Side-chain changes in a minibinder against riboflavin synthase

An arginine on a helix of bacterial riboflavin synthase stood out at this binding site, offering a positive charge beside a largely hydrophobic helical face. Against that surface lay an 88-residue minibinder with three helices. All structures and changes in binding described here were computed from predicted interfaces, and none was measured.

Target sequence: MFTGIIEDVGTVTSLRCGVDSASIAVSSSVVVTDRTRVGESIAVNGVCLTVTSVHGTTFTADVMHETLRRSSLGSLRRGSHVNVERAMPADGRFSGHLVSGHIDGVGTVESVTTDGIATSYAIGAPKPLMRFIARKGSITVDGISLTVTFADECSFGVSVIPHTASHTVLAERRTGDLVNLEIDPIARYVQRLMSMPEIGDAGGRHHADKDASESAITESFLRSHGF

Starting binder sequence: QSLFGSPSERQEKKLTAFLWEIIDTLSVEEFEEIHKELKEGFDNNADKEKNPELKKAKEEIYSETLEIVRMAFEHHLVVSAEEKKRNQ

Predicted complex (target, then binder):
């Protein structure tokens, strides 16, 4: 589990593609220390990778071909910059760990615009993911947890202050660049809640005959409790 | 109100935005009070369910939802604290 607060911008020092997997090496003096262990998890642009070796401030990890296909990691080259964050041990209390490190899809940067001191990014996303992307909600972009500023049919926006831009790979993202997306777990559970059958009705909406009504049990419940 | 998506998808997005608004605006004391109220209401809804399998499914998803909402609130506190440090 990860927070989506980037600890360092690391550098890819090698990438070797094999038949069944790839091996990536990433240098980061902030994240890779003498306490770093084989089997530890490190997120690279929001993708959870398992450390296979450590040498100095460089770690290696194996990347399955499925992960390369389903993420932007396949576009990395020697010298590429990557966001890195260490995972916390599973046996601790996990304050602020909202990010799993499992990519739901790949987005494409559609525009980058300055808005006062902030930088705004418009990101095209696969249409099935847009169901889970809502204004004021959260989205993880290249391992960065960000607030959604708008969402339309096929794209969403985020806005970042200079510190976030300069301390992550977002500073170098341009129109056409690929980004890893992880959807908001709140949105996942809202979808699950809203899909629950009503009390005593396994079919849910059968009695409503062609009504476009939705299950409002969770929203109605929240409203009745002052939300 | 979004015009994008099916009616149920639009309501899902509205509820998601509503939950994040709560998370982003509440004090710790206010959050604990609301989280307790959510739990009580979820428990009431599950207790009304006559079908034992559906009751169990509701109890599980309600418990997971309460946990995720707390984790999201704790995440917001961490992010807010980090932003304050960076602006010093």
């Amino acid at each position: 589990m990860f927070t989506g607060i980037i600890e360092d911008v690391g550098t890819v020092t090698s990438l070797r593609c094999g038949v069944d997997s790839a091996s990536i090496a990433v240098s980061s003096s902030v994240v890779v220390t003498d306490r770093t262990r084989v089997g530890e998890s490190i997120a690279v642009n929001g993708v959870c990778l398992t450390v296979t070796s450590v040498h100095g401030t460089t770690f290696t990890a194996d990347v399955m071909h499925e992960t390369l296909r389903r993420s932007s990691l396949g576009s990395l080259r020697r010298g590429s910059h990557v966001n890195v964050e260490r995972a916390m041990p599973a046996d601790g209390r996990f304050s602020g760990h909202l990010v799993s490190g499992h990519i739901d899809g790949v987005g494409t940067v559609e525009s980058v615009t300055t808005d006062g001191i902030a930088t705004s990014y418009a990101i095209g996303a696969p249409k099935p993911l847009m169901r889970f992307i809502a204004r004021k909600g959260s989205i993880t972009v290249d391992g960065i947890s960000l607030t959604v500023t708008f969402a339309d049919e096929c794209s969403f926006g985020v806005s970042v202050i200079p510190h976030t831009a300069s301390h992550t790979v977002l500073a170098e993202r341009r129109t056409g660049d690929l980004v890893n997306l992880e959807i908001d777990p709140i949105a996942r559970y809202v979808q699950r809640l809203m899909s629950m059958p009503e009390i005593g009705d396994a079919g849910g909406r059968h009695h409503a005959d062609k009504d476009a009504s939705e299950s409002a049990i969770t929203e109605s419940f929240l409203r009745s409790h002052g939300f | 109100q979004s015009l994008f998506g099916s009616p149920s998808e639009r309501q899902e997005k509205k509820l998601t935005a509503f939950l994040w608004e709560i998370i982003d605006t509440l004090s710790v004391e206010e959050f604990e009070e609301i989280h307790k109220e959510l739990k009580e209401g979820f428990d009431n809804n599950a207790d009304k369910e006559k079908n034992p399998e559906l009751k169990k499914a509701k109890e599980e998803i309600y418990s997971e939802t309460l946990e995720i909402v707390r984790m999201a609130f704790e995440h917001h506190l961490v992010v807010s604290a980090e932003e304050k440090k960076r602006n010093q």

The arginine was the target's Arg131, and the neighbouring face included its Ile186, Tyr189, Val190 and Leu193. The binder's first and third helices covered this region, while its second met the target's Ile217 and Phe221. Each step mutated the best binder so far, called the parent, and was compared with it.

The first step, threonine 65 to tryptophan, was predicted to be highly detrimental to binding. In the binder's third helix, Thr65 had only grazed the target's Tyr189 and Leu193. With tryptophan there, the binder could not be placed reliably on the target. Light contact need not mean spare room, and the indole was probably too large for the space. Threonine stayed.

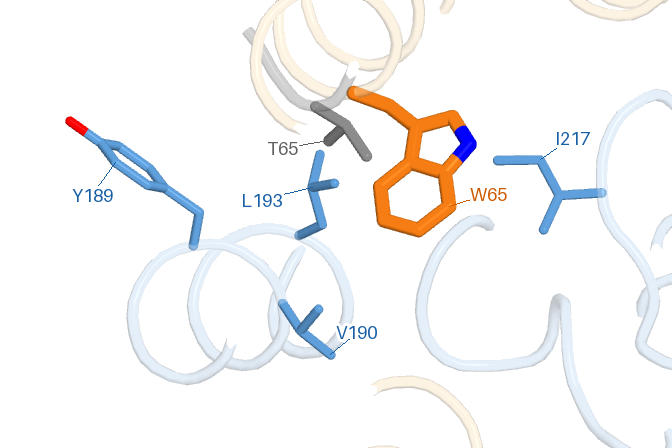
Threonine 65 to tryptophan, with the old side chain in gray, the new one in orange, and the target's Tyr189, Val190, Leu193 and Ile217 in blue. Throughout, dashed lines are the polar contacts of just the one model drawn; the text counts only contacts that most of the models share.

Changing glutamate 21 to isoleucine together with lysine 58 to methionine seemed to hurt modelled binding badly. Glu21, in the binder's first helix, had formed a salt bridge with the target's Lys136, and Lys58, in the third, had rested against the target's Met196. Both charges gave way to hydrophobic groups, and no dependable complex emerged. The loss could not be assigned to either mutation alone, and neither was kept.

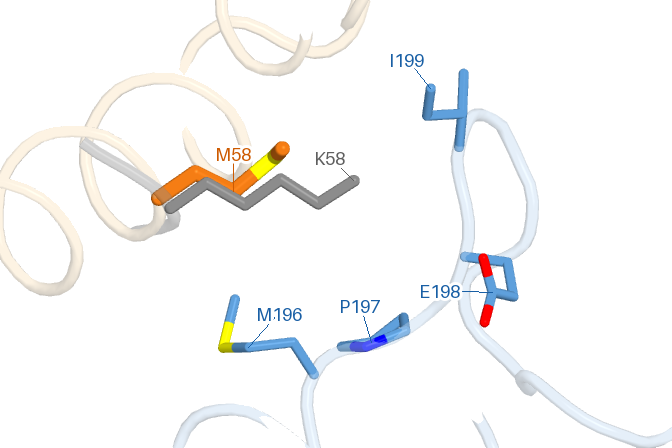
Lysine 58 to methionine, overlaid on the parent's pose, near the target's Met196, Pro197, Glu198 and Ile199.

With isoleucine 61 to lysine, the binder's predicted hold became far looser. Ile61, in the third helix, had nestled against the target's Leu193 and Met196, whereas the variant's position was uncertain. Burying a charge among such hydrophobic side chains would strip away its water with little compensation, a likely reason for the loss. The parent was retained.

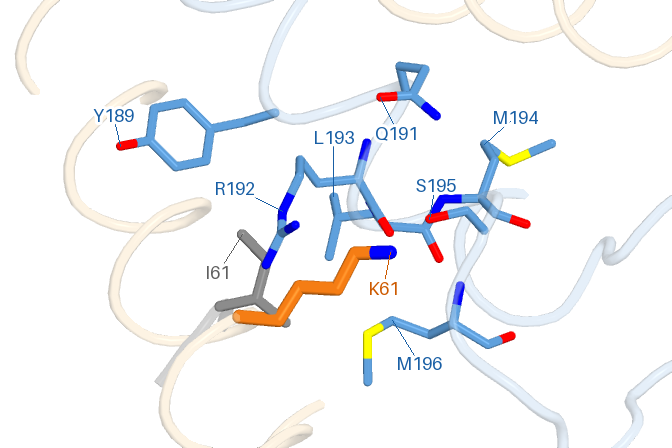
Isoleucine 61 to lysine, overlaid on the parent's pose, near the target's Tyr189, Arg192, Leu193 and Met196.

On mutating leucine 19 to tryptophan, computed affinity decreased sharply. The first-helix leucine had touched the target's Ile186, and no trustworthy arrangement was found for its replacement. Both side chains are hydrophobic, so size and shape were the more plausible problem. Leucine remained.

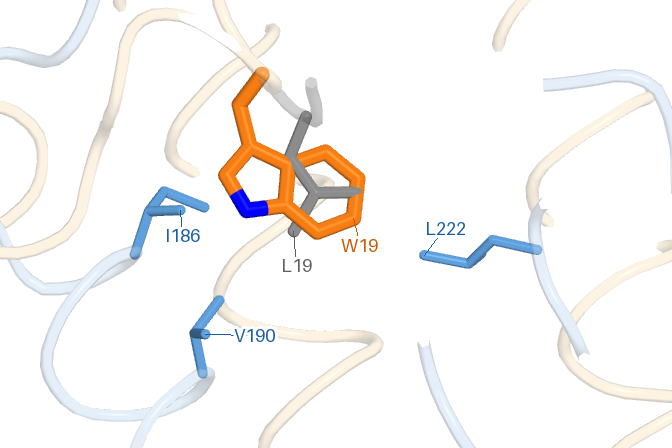
Leucine 19 to tryptophan, overlaid on the parent's pose, near the target's Ile186, Val190 and Leu222.

In the glutamate 12 to glutamine variant, predicted recognition of the target was much poorer than in the parent. From the first helix, Glu12 had made a salt bridge with the target's Arg131 and lain against its Val190, Gln191 and Met194. The variant had no well-defined binding mode and was dropped. Because glutamine keeps nearly the same shape without the charge, the comparison suggested that pairing with the arginine mattered.

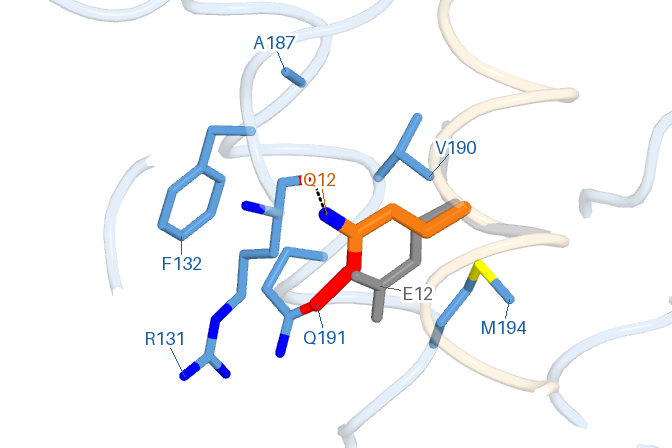
Glutamate 12 to glutamine, near the target's Arg131, Val190, Gln191 and Met194.

The outcome of asparagine 45 to leucine was a predicted gain in binding. In the second helix, Asn45 had contacted the target's Ile217, while leucine met the target's Ile199 in a loop. A nonpolar side chain plausibly suited these isoleucines better than an amide did. Elsewhere, the binder's Lys13 gained a hydrogen bond to the target's backbone at Ile133, and the binder's Val69 reached the target's Ile186. This variant became the parent.

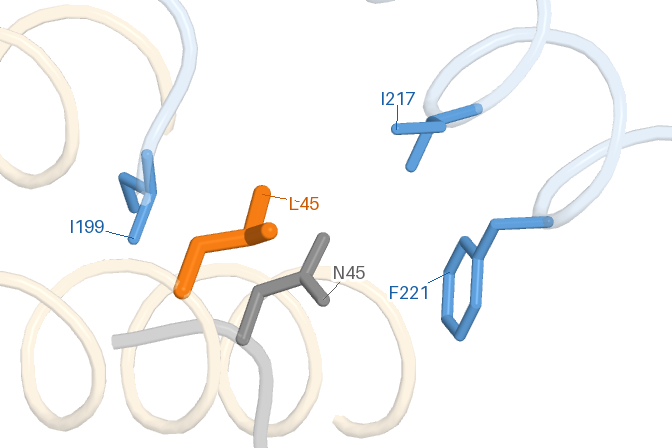
Asparagine 45 to leucine, near the target's Ile199, Ile217 and Phe221.

Isoleucine 61 to leucine, combined with isoleucine 68 to valine, was computed to be beneficial for binding. Both sat in the third helix. Leu61 kept the contacts with the target's Arg192, Leu193 and Met196 and added Tyr189, while Val68 kept the target's Pro185 and Tyr189 and added Ile186. The binder's Lys13 lost its recent hydrogen bond, and its His75 stopped packing against the target's Thr3. A closer hydrophobic fit may have outweighed those losses, although neither mutation was tested alone. Both were carried forward alongside Leu45.

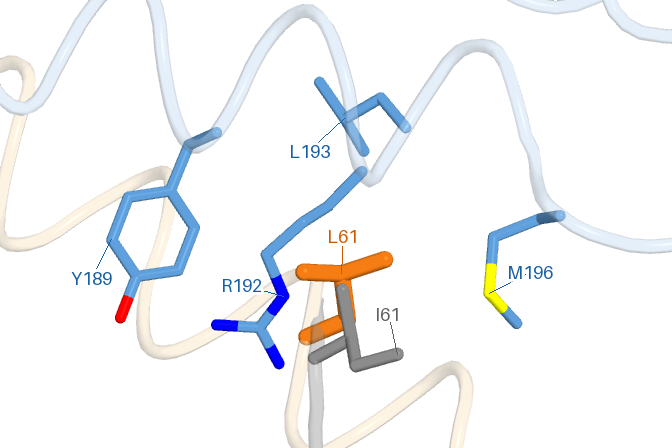
Isoleucine 61 to leucine, near the target's Tyr189, Arg192, Leu193 and Met196.

The glutamate 12 to phenylalanine mutation appeared to hurt predicted binding severely. Phenylalanine could not reproduce the salt bridge to the target's Arg131, and although a ring might have used the target's Val190 and Met194, no convincing complex formed. As with glutamine, the missing negative charge was the simplest explanation. Glu12 was kept.

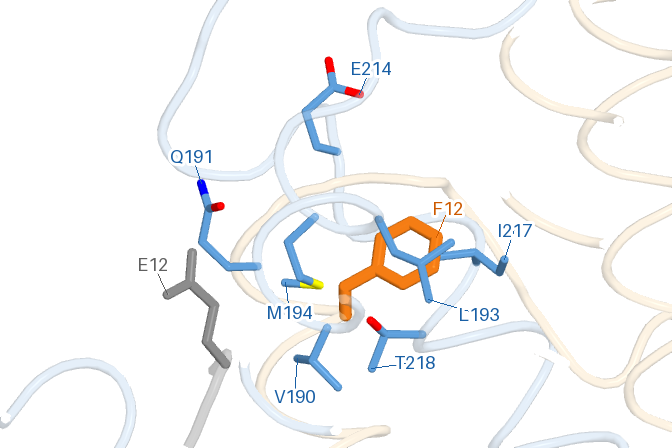
Glutamate 12 to phenylalanine, overlaid on the parent's pose, near the target's Val190, Gln191, Met194 and Thr218.

After glutamate 21 to serine, the modelled hold on the target was much looser. The salt bridge to the target's Lys136 disappeared, and serine found no lasting partner. The binder also shifted, losing the salt bridge from its Glu9 to the target's Arg131 and the contacts of its Phe42 and His75 with the target's Ile217 and Gly96, respectively. Serine is a weak helix former, so the damage may have involved more than charge. The parent stood.

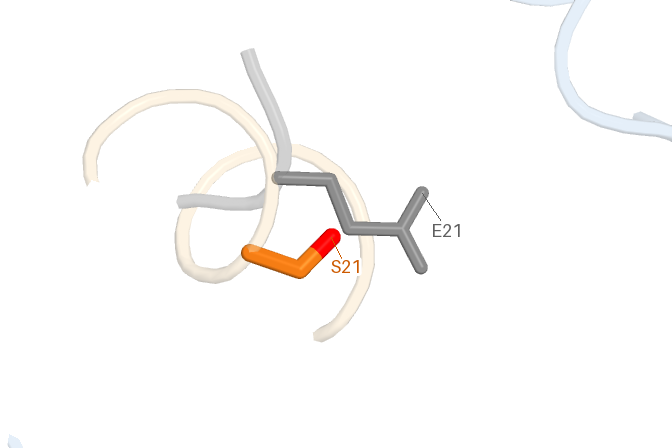
Glutamate 21 to serine, with the parent overlaid on the new pose and no target residue near enough to be drawn.

For the isoleucine 34 to phenylalanine variant, predicted affinity increased. Ile34, in the second helix, had leaned on the target's His225, yet phenylalanine made no consistent contact with the target. The only gain was elsewhere, between the binder's Glu82 and the target's Ile5, so the contacts did not readily explain the improvement. Phe34 joined the parent.

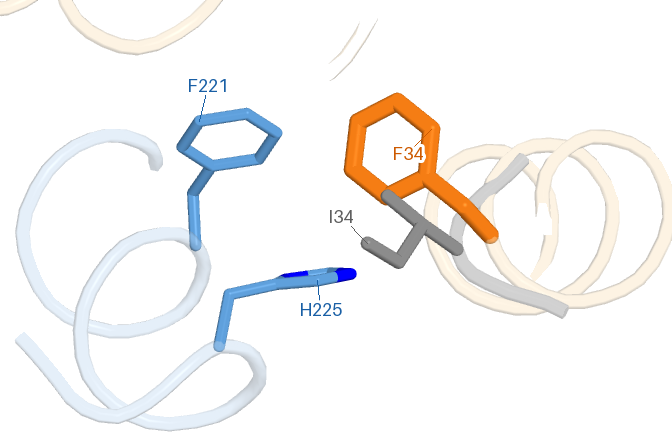
Isoleucine 34 to phenylalanine, near the target's Phe221 and His225.

With histidine 75 to arginine, computed recognition was about equal to the parent's. This third-helix histidine had hydrogen-bonded to the target's Ser145 and to its backbone at Thr3 and Gly96. Arginine retained only the Thr3 bond but still lay against the target's Gly96 and Leu98, which perhaps sufficed. The binder's Phe18 and Glu82 also lost touch with the target's Leu222 and Ile5, respectively. The mutation was not adopted.

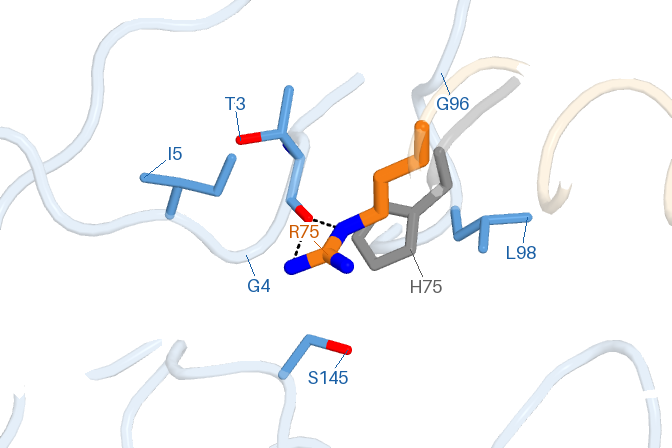
Histidine 75 to arginine, near the target's Thr3, Gly96, Leu98 and Ser145.

Glutamate 21 to glutamine, together with alanine 57 to methionine, brought no real change in predicted binding. Gln21 lost contact with the target's Lys136, and Met57, in the third helix, only brushed the target's Met196, as alanine had. The binder's Glu9 again lost its salt bridge to the target's Arg131. Unless methionine compensated, neither bridge was essential. Glutamine favors a helix more than serine or the branched isoleucine does, which might explain the differing results at position 21. The parent was unchanged.

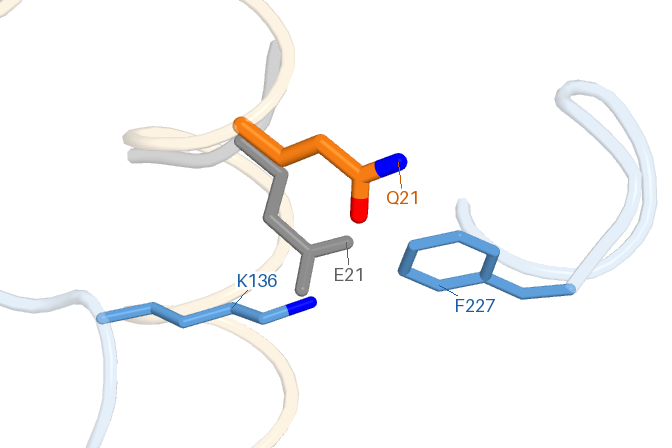
Glutamate 21 to glutamine, near the target's Lys136 and Phe227.

Lysine 48 to arginine was predicted to be neutral for binding. The second-helix lysine had touched the target's Ile199, while arginine kept the charge but made no persistent contact. That interaction therefore seemed to contribute little. Arginine was not carried forward.

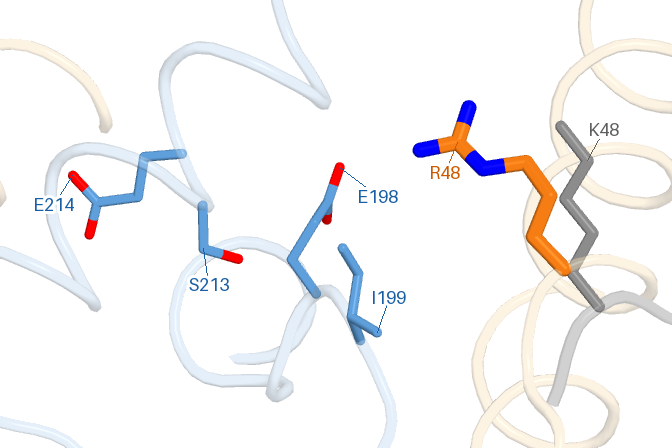
Lysine 48 to arginine, near the target's Glu198, Ile199, Ser213 and Glu214.

Changing lysine 48 to asparagine seemed to do nothing appreciable to modelled binding. Contact with the target's Ile199 vanished again, this time along with the charge and much of the side chain's length. Taken together, these steps suggested a position tolerant of different polar residues. The parent kept lysine.

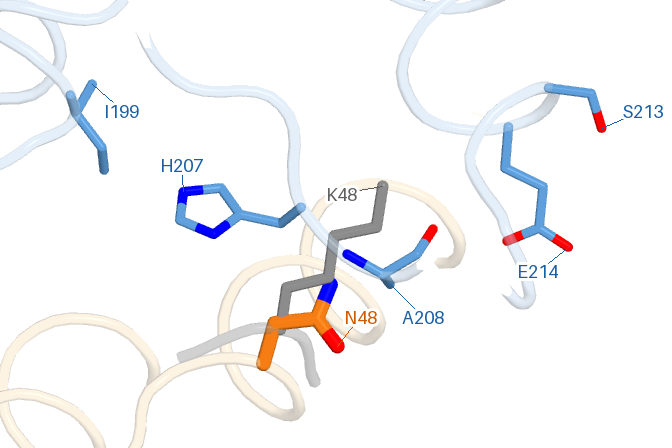
Lysine 48 to asparagine, near the target's Ile199, His207, Ser213 and Glu214.

Tryptophan 20 to arginine left the predicted hold neither noticeably tighter nor looser. From the first helix, Trp20 had spread across the target's Leu98, Gly137, Ser138, Asp184 and Ile186, donating a hydrogen bond to the aspartate. Arginine kept the Gly137 contact and formed a salt bridge with Asp184, which may have offset the lost packing. The binder's Leu15, Ile23 and His75 gained contacts with the target's Met194, Ile186 and Thr3, respectively, while His75 lost its hydrogen bonds to the target's Gly96 and Ser145. Tryptophan stayed.

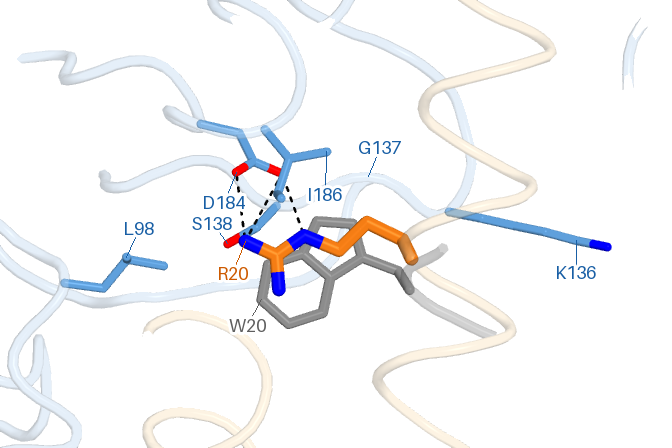
Tryptophan 20 to arginine, near the target's Leu98, Gly137, Ser138, Asp184 and Ile186.

When valine 69 to isoleucine was paired with glutamate 82 to isoleucine, computed affinity was maintained. In the third helix, Ile69 made fuller contact with the target's Ile186 than valine had, and Ile82 met the target's Ile5 as glutamate had. The binder's Leu15 and Thr16 picked up the target's Met194 and Ala134, respectively, while its His75 lost the bond to the target's Gly96 backbone. The added packing brought no evident advantage, and neither mutation was retained.

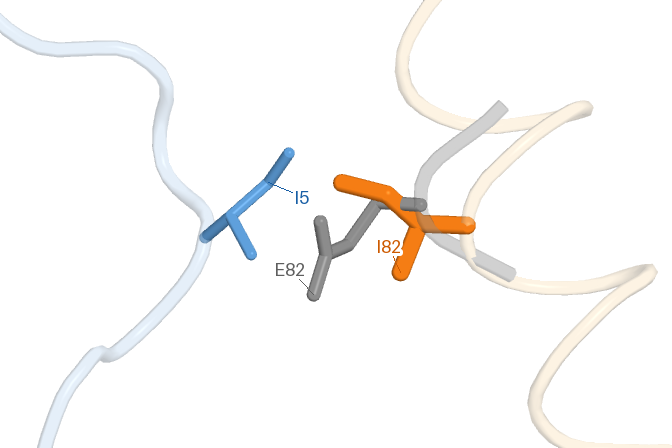
Glutamate 82 to isoleucine in the paired variant, beside the target's Ile5.

With glutamate 82 to isoleucine alone, predicted recognition roughly matched the parent's. Either side chain could lie against the target's Ile5, so charge appeared unimportant there. The binder's Leu15 gained the target's Met194, and its His75 exchanged hydrogen bonds to the target's Gly96 and Ser145 for packing against Thr3. Glutamate remained.

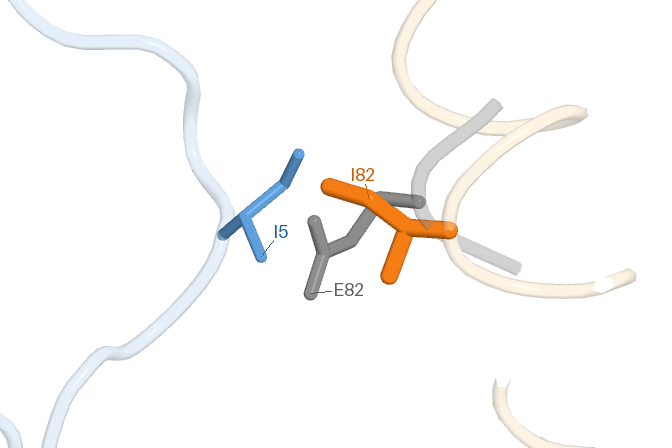
Glutamate 82 to isoleucine as a single mutation, beside the target's Ile5.

The outcome of methionine 71 to asparagine was no real change in expected binding. At this third-helix position, both residues merely skirted the target's Gly96, His97 and Leu98, probably explaining why a shorter, polar side chain was tolerated. The binder's Leu15 and Thr16 gained the target's Met194 and Ala134, while its His75 lost the bond to the target's Gly96 and its Glu82 parted from the target's Ile5. Methionine was kept.

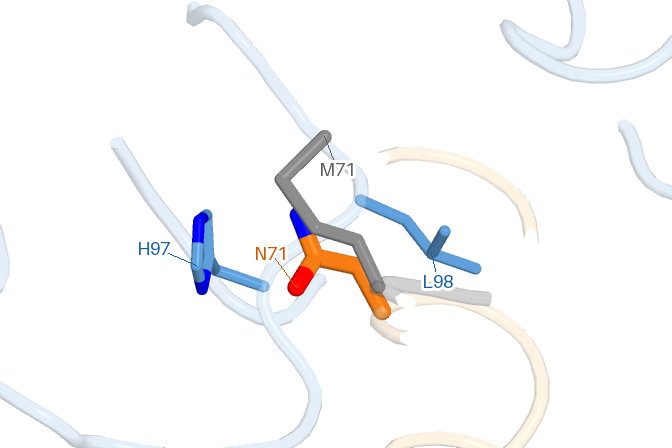
Methionine 71 to asparagine, near the target's His97 and Leu98.

The best design overall carried isoleucine 34 to phenylalanine, asparagine 45 to leucine, isoleucine 61 to leucine and isoleucine 68 to valine. It was predicted to bind far better than the starting binder, and its interface was modelled with confidence.

Final binder sequence: QSLFGSPSERQEKKLTAFLWEIIDTLSVEEFEEFHKELKEGFDNLADKEKNPELKKAKEELYSETLEVVRMAFEHHLVVSAEEKKRNQ

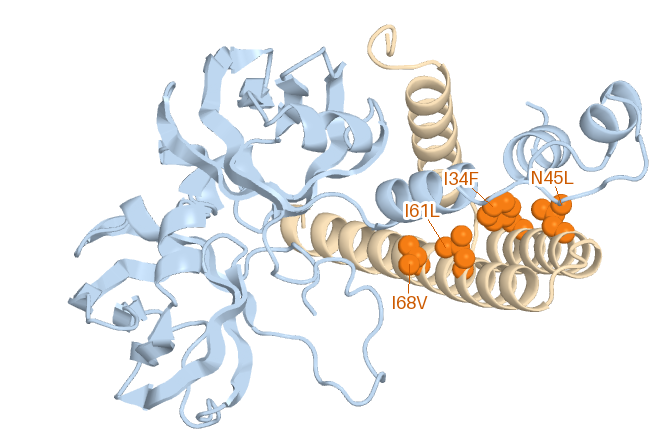
The whole final complex, with the target in pale blue, the binder in pale orange, and side chains that differ from the start as orange spheres.

For this target, the predictions favored a negative charge at binder position 12, facing the target's Arg131, and moderately sized side chains along the target's face from Ile186 to Leu193. On the binder, these were Leu19, Thr65 and the pairing of Leu61 with Val68. They also favored leucine at binder position 45, which lay against the target's Ile217 in the final complex, and phenylalanine at 34, for reasons the contacts left open.

At binder position 20, tryptophan or arginine could engage the target's Asp184, and at 75, histidine or arginine could bond to the target's Thr3 backbone. Binder position 21 appeared to suit a long, polar, helix-friendly residue, while 48, 71 and 82 tolerated the replacements tried. The changes to avoid, according to the predictions, were removing the charge at 12, placing lysine at 61, putting tryptophan at 19 or 65, and using serine at 21 or combining isoleucine there with methionine at 58.